Changing a minibinder against an archaeal Ig-like domain

The target is an Ig-like domain-containing protein from an archaeon.

Target sequence: MAKGTWTCQIKSGGSWTADGTISRPNDSLPLPKVSTQNKVVLADGSFAFVTPSIKYRDEPLIFTWYFDDGTVKTKIEGYINSQNDVKLIDHNSREYVGRFTNISPTWLVGFSTDKYNIRASFEVMPLIA

Starting binder sequence: SDEERKQLLKTTAEMLRPLVSDPAEVERIIARIDQNPARRKEVAELIQSNYSAQEILEILKAA

The two are predicted to dock like this:
Amino acid sequence: MAKGTWTCQIKSGGSWTADGTISRPNDSLPLPKVSTQNKVVLADGSFAFVTPSIKYRDEPLIFTWYFDDGTVKTKIEGYINSQNDVKLIDHNSREYVGRFTNISPTWLVGFSTDKYNIRASFEVMPLIA
Amino acid sequence: SDEERKQLLKTTAEMLRPLVSDPAEVERIIARIDQNPARRKEVAELIQSNYSAQEILEILKAA
């Protein structure tokens, strides 16, 4: 019995439109809010600190699916190829807004039907306050 | 099939390796799964049901 599904929405005409579901990834990183200070070296050699807005992470989230029958693979490939802005709503109603930027499927030999182990990168867009 | 079994064990090991600091413990867990067809079926069902590596590890430790 599946642990659940994630709801997919795409941005179309400035609005979020339902675009079906994908199965819950077997592994994912949580998305914490991040407050950072960046030290910038000025032209005179002195320093300044810049505090960026706490709106998104600097690095992609990595989602992993195991033994996918091609359904998740095809959906994510579609999002990458069409350069969609995507909202993912997880099984706990947490939202991830961004874009899939990479997918690395591994086809598994020996199954009677196609099976893939999938690693996908999702770059989170800035949150609008 | 034998290839499905090998892929299951390989995938399970890859899932557990980041969570278990001792590589020998991962191999012992995999060996126990390989020796028990019912346990192999259970693990395969958990993976295909999108259980996380941590959840699967907890289930395997409880057994």

All structures here are computed, so every effect on binding is a prediction rather than a measurement.

The first design changes the binder by Gln48Trp and Tyr51Arg. Gln48, in helix 3, rests on target Phe67, while Tyr51, in the following loop, lies against target Lys3 and hydrogen-bonds through its backbone to target Asn26. The predicted outcome is a loss of affinity, so the starting design stays. The new residues keep those contacts, but binder Glu55 loses its salt bridge to target Arg24, and binder Ser1 its hydrogen bond to target Gly110. Arginine may be unwelcome beside the target's positive Lys3.

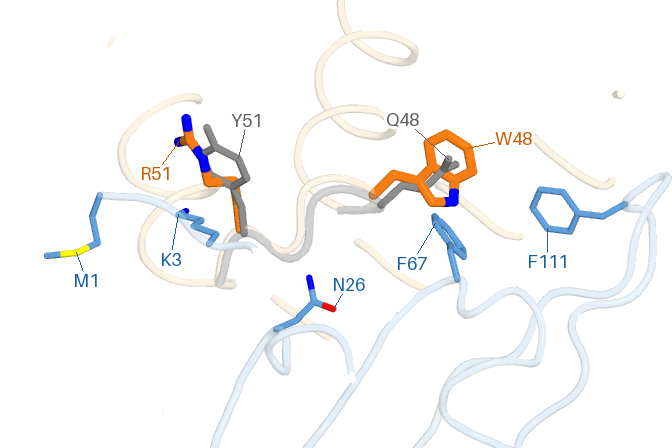
Gln48Trp and Tyr51Arg near target Lys3, Asn26 and Phe67, with old side chains gray, new ones orange and target residues blue. Here and below, any dashes link polar atoms that lie close in one sampled model; the text follows the consensus of the predictions, so the two can differ.

The next design makes Tyr51His and Ser52His in the same loop, where Ser52 only grazes target Arg24, Asn26 and Asp27. Carrying both, the binder is predicted to bind worse than the starting design, and neither is kept. His52 meets target Asn26 and Asp27, but His51 no longer lies against target Lys3, perhaps because its ring is too small.

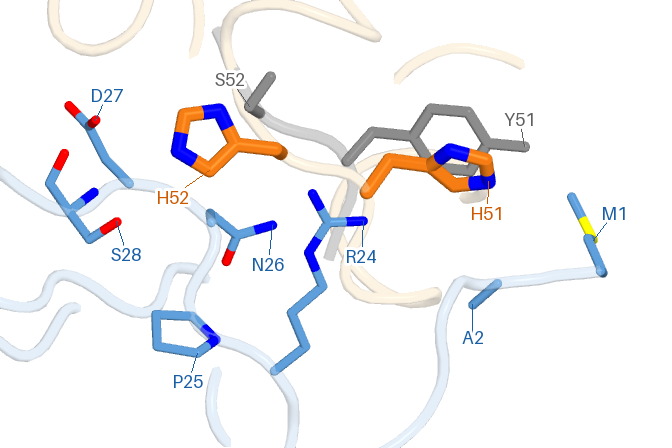
Tyr51His and Ser52His near target Arg24, Asn26 and Asp27.

Glu3Met, Ile29Leu and Gln48Glu come together. Glu3, in helix 1, touches target Gly110, Ile29 in helix 2 has no lasting target contact, and Gln48 rests on target Phe67. The changes seem to help predicted binding, and all are carried forward. Met3 spreads over target Val109 and Gly110, Leu29 stays out of the interface, and Glu48 adds a salt bridge to target Lys115. Either the added nonpolar contact or the charge pair could contribute.

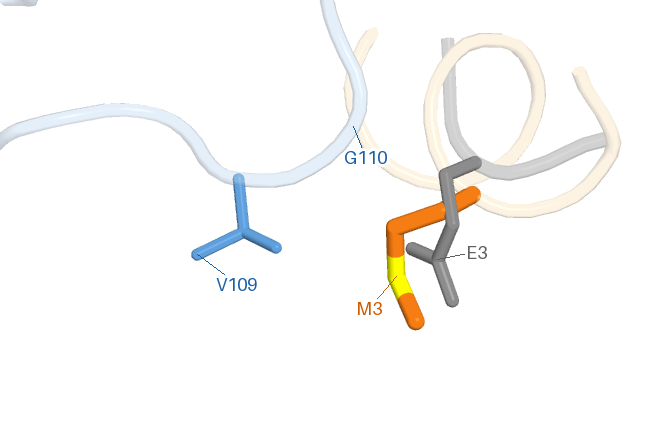
Glu3Met beside target Val109 and Gly110.

Glu48Trp and Tyr51Ile replace the glutamate that meets target Phe67 and Lys115 and the tyrosine that meets target Lys3 and Asn26. The computed verdict is a greatly impaired binder, and the pair is dropped. No reliable bound arrangement emerges, so contacts cannot explain the result.

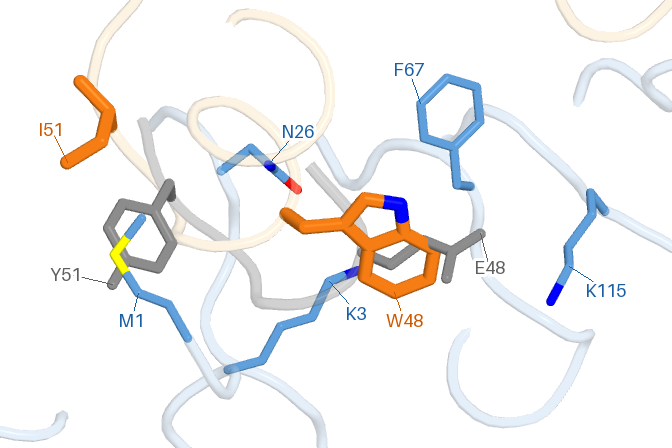
Glu48Trp and Tyr51Ile with target Lys3, Asn26, Phe67 and Lys115.

Ser49Glu and Ala53Ser flank the binder's loop. Ser49, in helix 3, shares a backbone hydrogen bond with target Lys3, and Ala53, in helix 4, only brushes target Asn26 and Asp27. This variant is predicted to be a stronger binder than the best design so far, and replaces it. Ser53 hydrogen-bonds to target Asp27 through both backbone and side chain, whereas Glu49 makes little contact in this model. Binder Gln7 also gains a bond to the backbone of target Val109. A small hydroxyl suits a carboxylate, making Ser53 a plausible, though unproven, contributor.

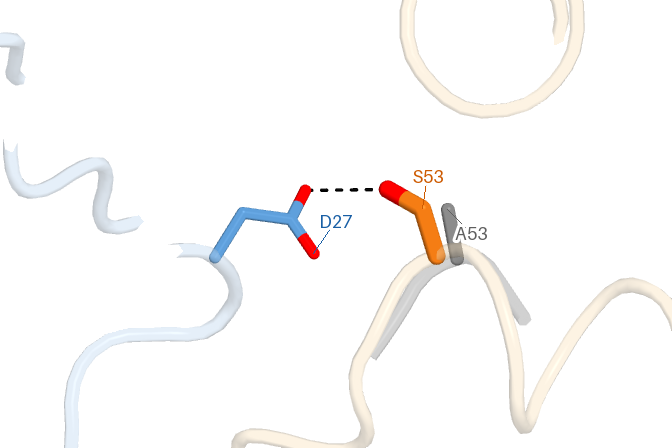
Ala53Ser beside target Asp27.

Gln7His and Ile47Asp follow. Gln7, in helix 1, lies on target Leu108 and Phe111 while bonding to Val109. Ile47, in helix 3, sits against target Tyr66 and Phe67, its backbone bonded to target Asn26. Predicted binding drops sharply, and the changes are discarded. The model cannot place the binder with confidence, but pressing a charged aspartate against aromatic rings is a likely cost.

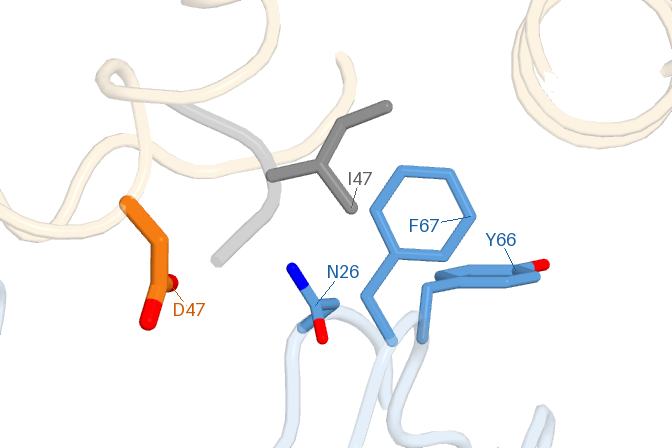
Ile47Asp, overlaid on the earlier design's pose, with target Asn26, Tyr66 and Phe67.

The next design pairs Leu8Ile with Tyr51Trp. Leu8, in helix 1, touches target Phe67, and Tyr51 at this stage leans on target Met1. The predicted outcome is a gain of affinity, and both changes are kept. Ile8 contacts target Phe111 instead, while Trp51 lies against target Lys3 and retains the backbone bond to target Asn26. A broad indole ring may cover the lysine's long side chain especially well, although its effect cannot be separated from that of Ile8.

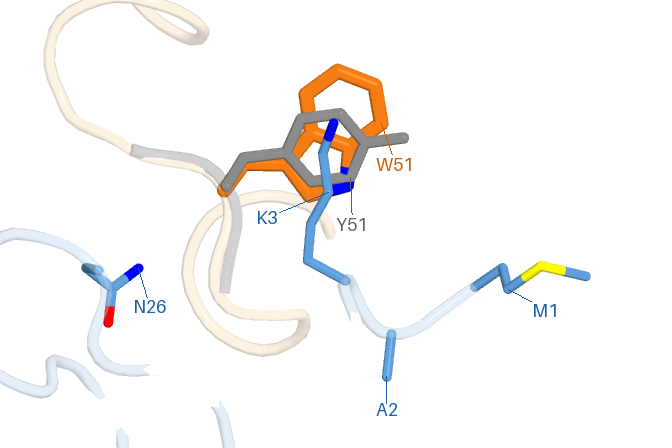
Tyr51Trp among target Met1, Ala2, Lys3 and Asn26.

Ala44Phe and Asn50Ser come next. Ala44, in helix 3, scarcely reaches target Phe67, and Asn50, in the loop, touches target Arg24 and hydrogen-bonds to its backbone. Carrying these changes, the binder is expected to bind better, and it becomes the best design so far. Phe44 meets target Phe67 and Phe111, probably filling space that alanine leaves empty. Ser50 keeps the asparagine's contacts and adds target Lys3. Together they appear to outweigh the loss of the salt bridge from binder Glu55 to target Arg24.

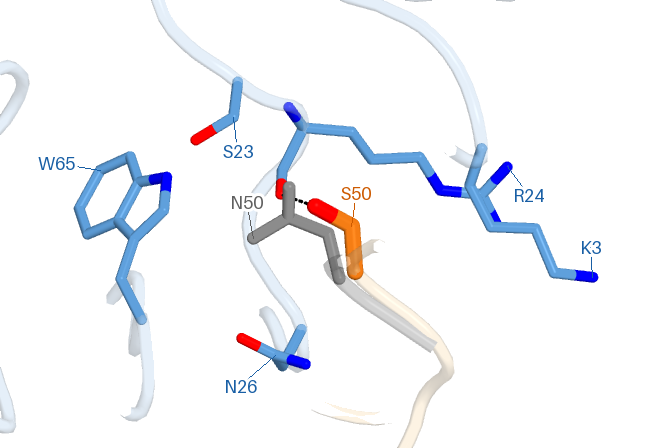
Asn50Ser near target Lys3, Ser23, Arg24 and Asn26.

In helix 1, Glu4Leu and Met15Phe alter residues that touch target Phe111 and Tyr66, respectively. The changes seem to hurt predicted binding badly and are set aside. Each new side chain keeps its partner, but binder Ser1 and Met3 lose their hold on target Gly110, and binder Ile8 leaves target Phe111. Although binder Glu55 regains target Arg24, the helix may sit less snugly with these more hydrophobic residues.

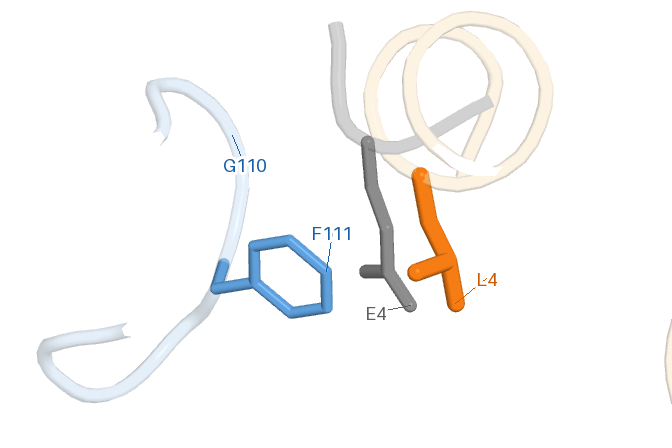
Glu4Leu beside target Gly110 and Phe111.

Ser1Thr and Glu55Gln lie far apart in the chain. The terminal Ser1 hydrogen-bonds to the backbone of target Gly110, and Glu55, in helix 4, forms a salt bridge with target Lys3. The modelled verdict is an impaired binder, so neither change stays. Thr1 only skims the glycine, and Gln55 finds no stable partner. Losing either polar link could account for the decline.

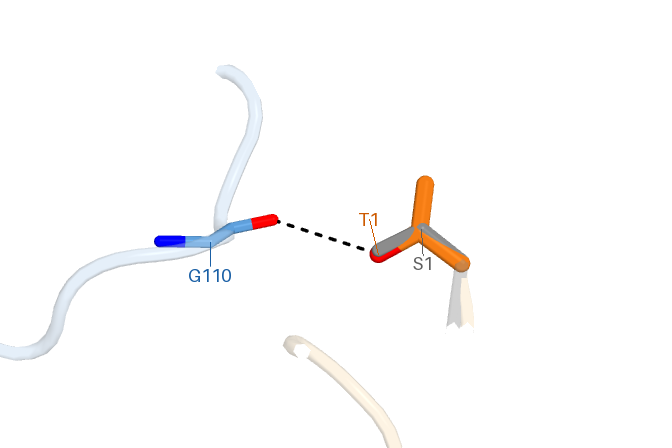
Ser1Thr beside target Gly110.

Trp51Phe and Ser53Met change the ring lying on target Lys3 and the serine bonded to target Asp27. This variant is predicted to be a much weaker binder than the best design so far and is dropped. Phe51 shifts to target Met1, and Met53 loses the bonds to the aspartate, while binder Glu49 gives up contacts it has by now made with target Met1 and Ala2. Both the smaller ring and the missing hydroxyl may matter.

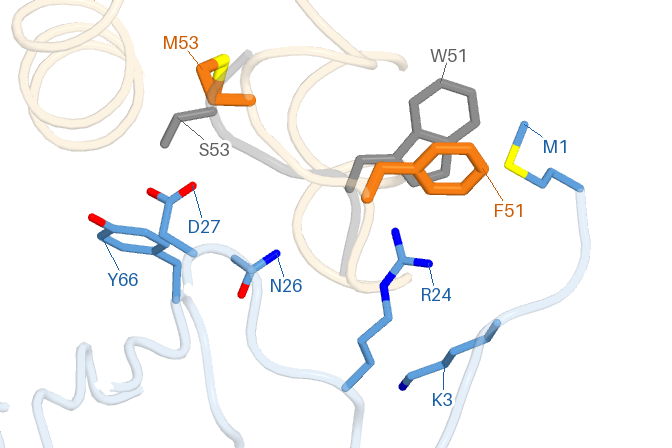
Trp51Phe and Ser53Met near target Met1, Lys3, Asn26 and Asp27.

Phe44Tyr and Glu48Gln both fall in helix 3, where Phe44 touches target Phe67 and Phe111, and Glu48 touches target Phe67 and pairs with Lys115. Computed binding stays about level, and the best design so far is retained. Tyr44 meets the same rings, and Gln48 replaces the salt bridge with a hydrogen bond to the same lysine. Unless the effects cancel, position 44 tolerates a hydroxyl and position 48 does not need a charge.

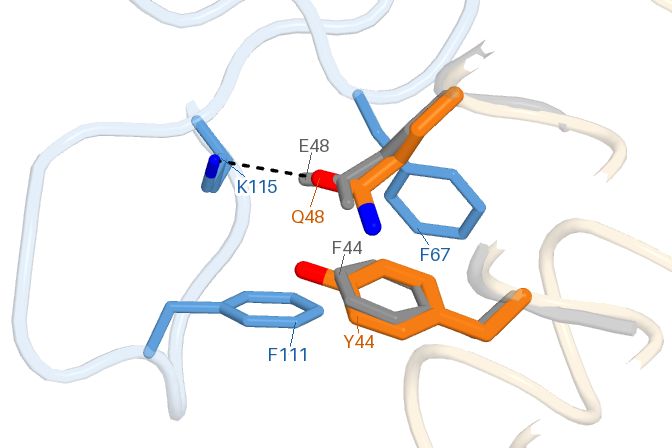
Phe44Tyr and Glu48Gln with target Phe67, Phe111 and Lys115.

The next design makes Gln7Trp and Thr11Arg in helix 1. Gln7 meets target Leu108, Val109 and Phe111, while Thr11 sits on target Tyr66 and Phe67 and hydrogen-bonds to target Asn117. The predicted outcome is a large loss of affinity, and the pair is discarded. Trp7 preserves the glutamine's contacts, but Arg11 loses the bond to the asparagine. Binder Ile8 and Glu48 also leave the target's aromatic rings, suggesting that the added bulk pushes the surfaces apart.

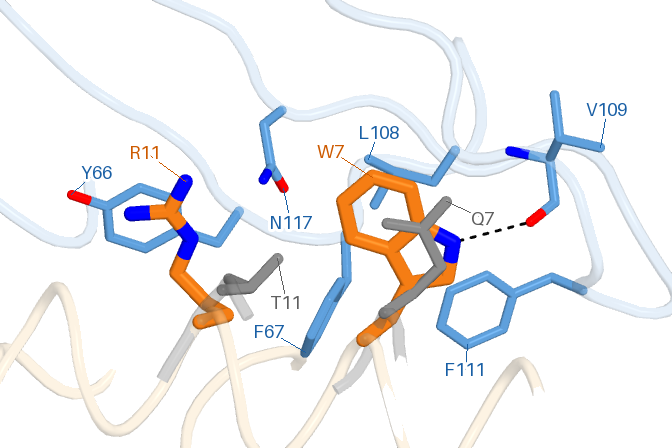
Gln7Trp and Thr11Arg among target Tyr66, Phe67, Leu108, Phe111 and Asn117.

Glu4Asp and Thr11Phe change that same threonine along with the glutamate on target Phe111. Carrying them, the binder is predicted to bind far worse than the best design so far, and neither is kept. Asp4 gains hydrogen bonds to target Ser112. Phe11 trades target Tyr66 and Asn117 for Leu108 and Phe111, which lose contact with binder Gln7 and Phe44, respectively. A large residue at position 11 again seems to crowd its neighbors.

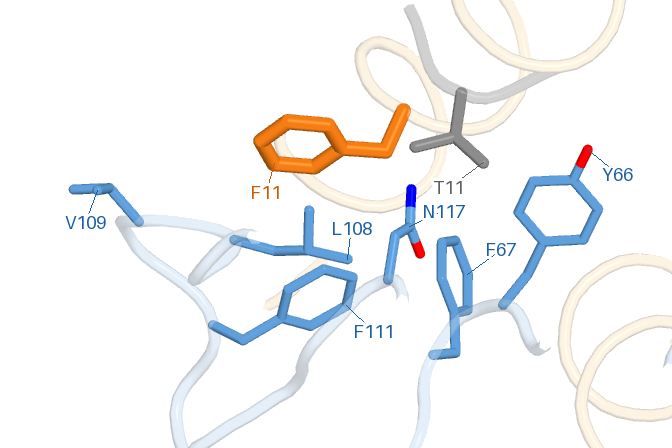
Thr11Phe among target Tyr66, Phe67, Leu108, Phe111 and Asn117.

Gln7Leu and Glu14Gln also lie in helix 1. Gln7 runs along the target's loop from Leu108 to Phe111, and Glu14 hardly reaches target Asn117. The changes seem to do little to predicted binding and are not carried forward. Leu7 lacks the bond to target Val109 but touches target Leu108, Gly110 and Phe111, while Gln14 remains peripheral. Nonpolar contact may make up for the hydrogen bond.

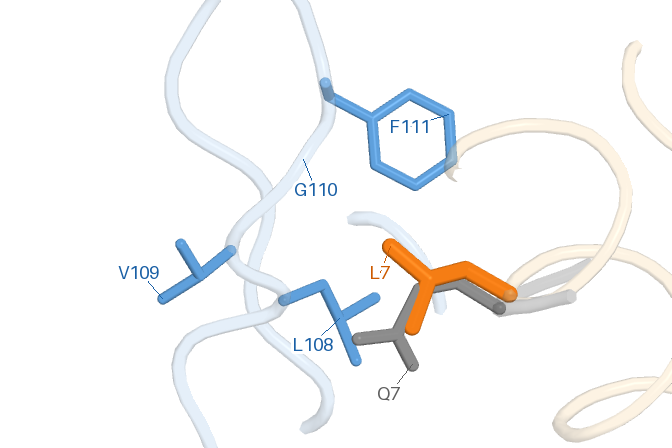
Gln7Leu beside target Leu108, Val109, Gly110 and Phe111.

In helix 3, Phe44Ile and Ile47Val replace the ring on target Phe67 and Phe111 and the isoleucine on target Tyr66 and Phe67. The predicted verdict is a severely impaired binder, and both are dropped. Val47 keeps its partners, but Ile44 does not reach target Phe111. Binder Glu48 also leaves target Phe67, and binder Ser50 leaves target Lys3. The smaller side chains probably cover the aromatic patch less fully.

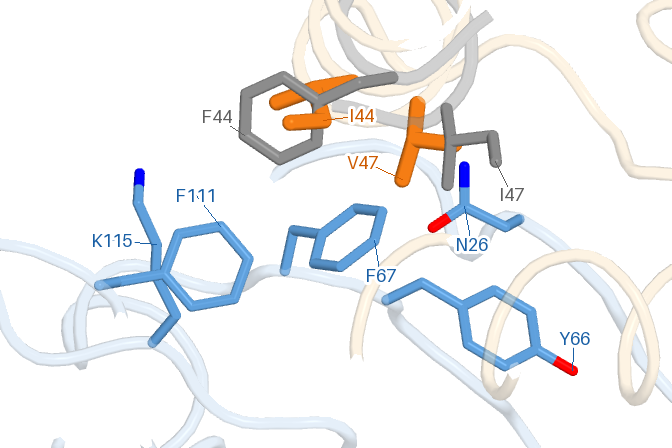
Phe44Ile and Ile47Val near target Asn26, Tyr66, Phe67 and Phe111.

Phe44Leu and Ser50Leu change that same ring and the loop serine, which touches target Lys3 and bonds to the backbone of target Arg24. This variant is expected to be a far weaker binder than the best design so far and is set aside. Leu44, like isoleucine, misses target Phe111. Leu50 touches target Ser23 and Arg24 but loses the lysine and has no hydroxyl for the hydrogen bond. Either change could be responsible.

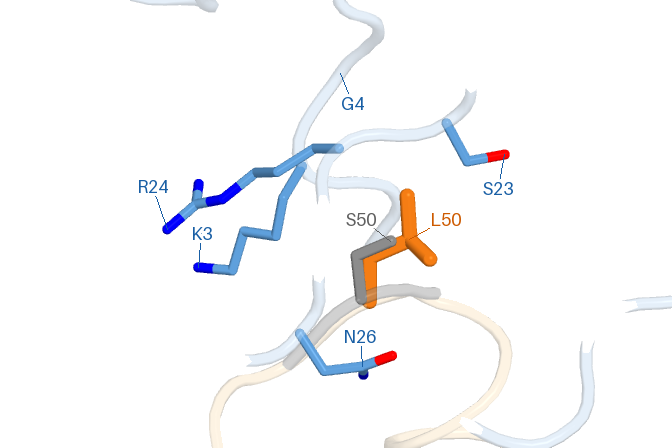
Ser50Leu near target Lys3, Ser23, Arg24 and Asn26.

Met15Leu and Glu48Asp alter the methionine on target Tyr66 and the glutamate that meets target Phe67 and Lys115. Predicted binding drops steeply, and the changes are not kept. Leu15 still touches the tyrosine, but Asp48 loses the salt bridge and only grazes the phenylalanine. Since glutamine seems tolerated at position 48, reach probably matters more than charge, though Leu15 may share the blame.

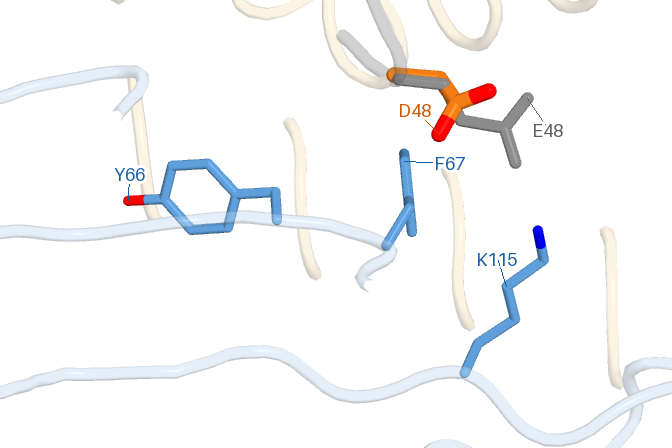
Glu48Asp near target Tyr66, Phe67 and Lys115.

The best design overall is the one completed by Ala44Phe and Asn50Ser, which also carries Glu3Met, Leu8Ile, Ile29Leu, Gln48Glu, Ser49Glu, Tyr51Trp and Ala53Ser. It is predicted to bind far better than the starting design, with a confidently modelled interface.

Final binder sequence: SDMERKQILKTTAEMLRPLVSDPAEVERLIARIDQNPARRKEVFELIEESWSSQEILEILKAA

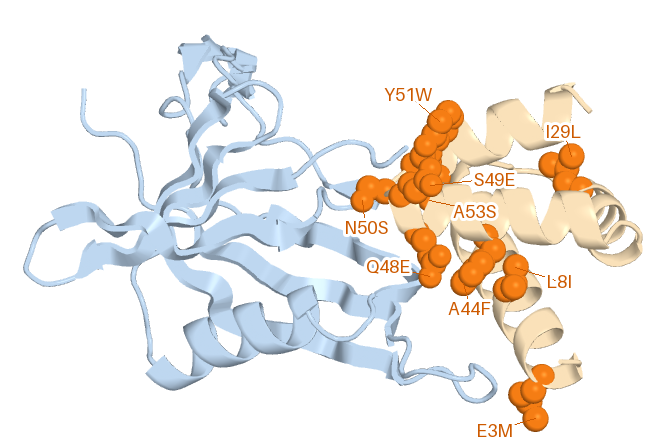
The whole final complex, with the target pale blue, the binder pale orange and side chains that differ from the start as orange spheres.

Because the changes come in groups, the preferences of single positions are inferences. The predictions favor a binder that closely covers target Tyr66, Phe67 and Phe111, using an aromatic ring at position 44, isoleucines at 8 and 47, methionine at 15, and a compact threonine at 11 that also bonds to target Asn117. Position 48 appears to need the length of glutamate or glutamine to reach target Lys115. Along the target's loop from Leu108 to Phe111, binder Ser1, Met3 and Glu4 fit well, and position 7 accepts glutamine or leucine.

On the more polar part of the site, the predictions favor serines at binder positions 50 and 53, bonding to the target's Arg24 backbone and Asp27. Tryptophan at 51 and glutamate at 55 engage target Lys3, binder Glu49 lies along the target's first residues, and the binder backbone at 47 and 51 holds target Asn26. The predictions disfavor designs with bulky residues at 11, aliphatic replacements for the ring at 44, aspartate or valine at 47, tryptophan or aspartate at 48, smaller side chains at 51, or nonpolar groups in place of the hydroxyls at 50 and 53.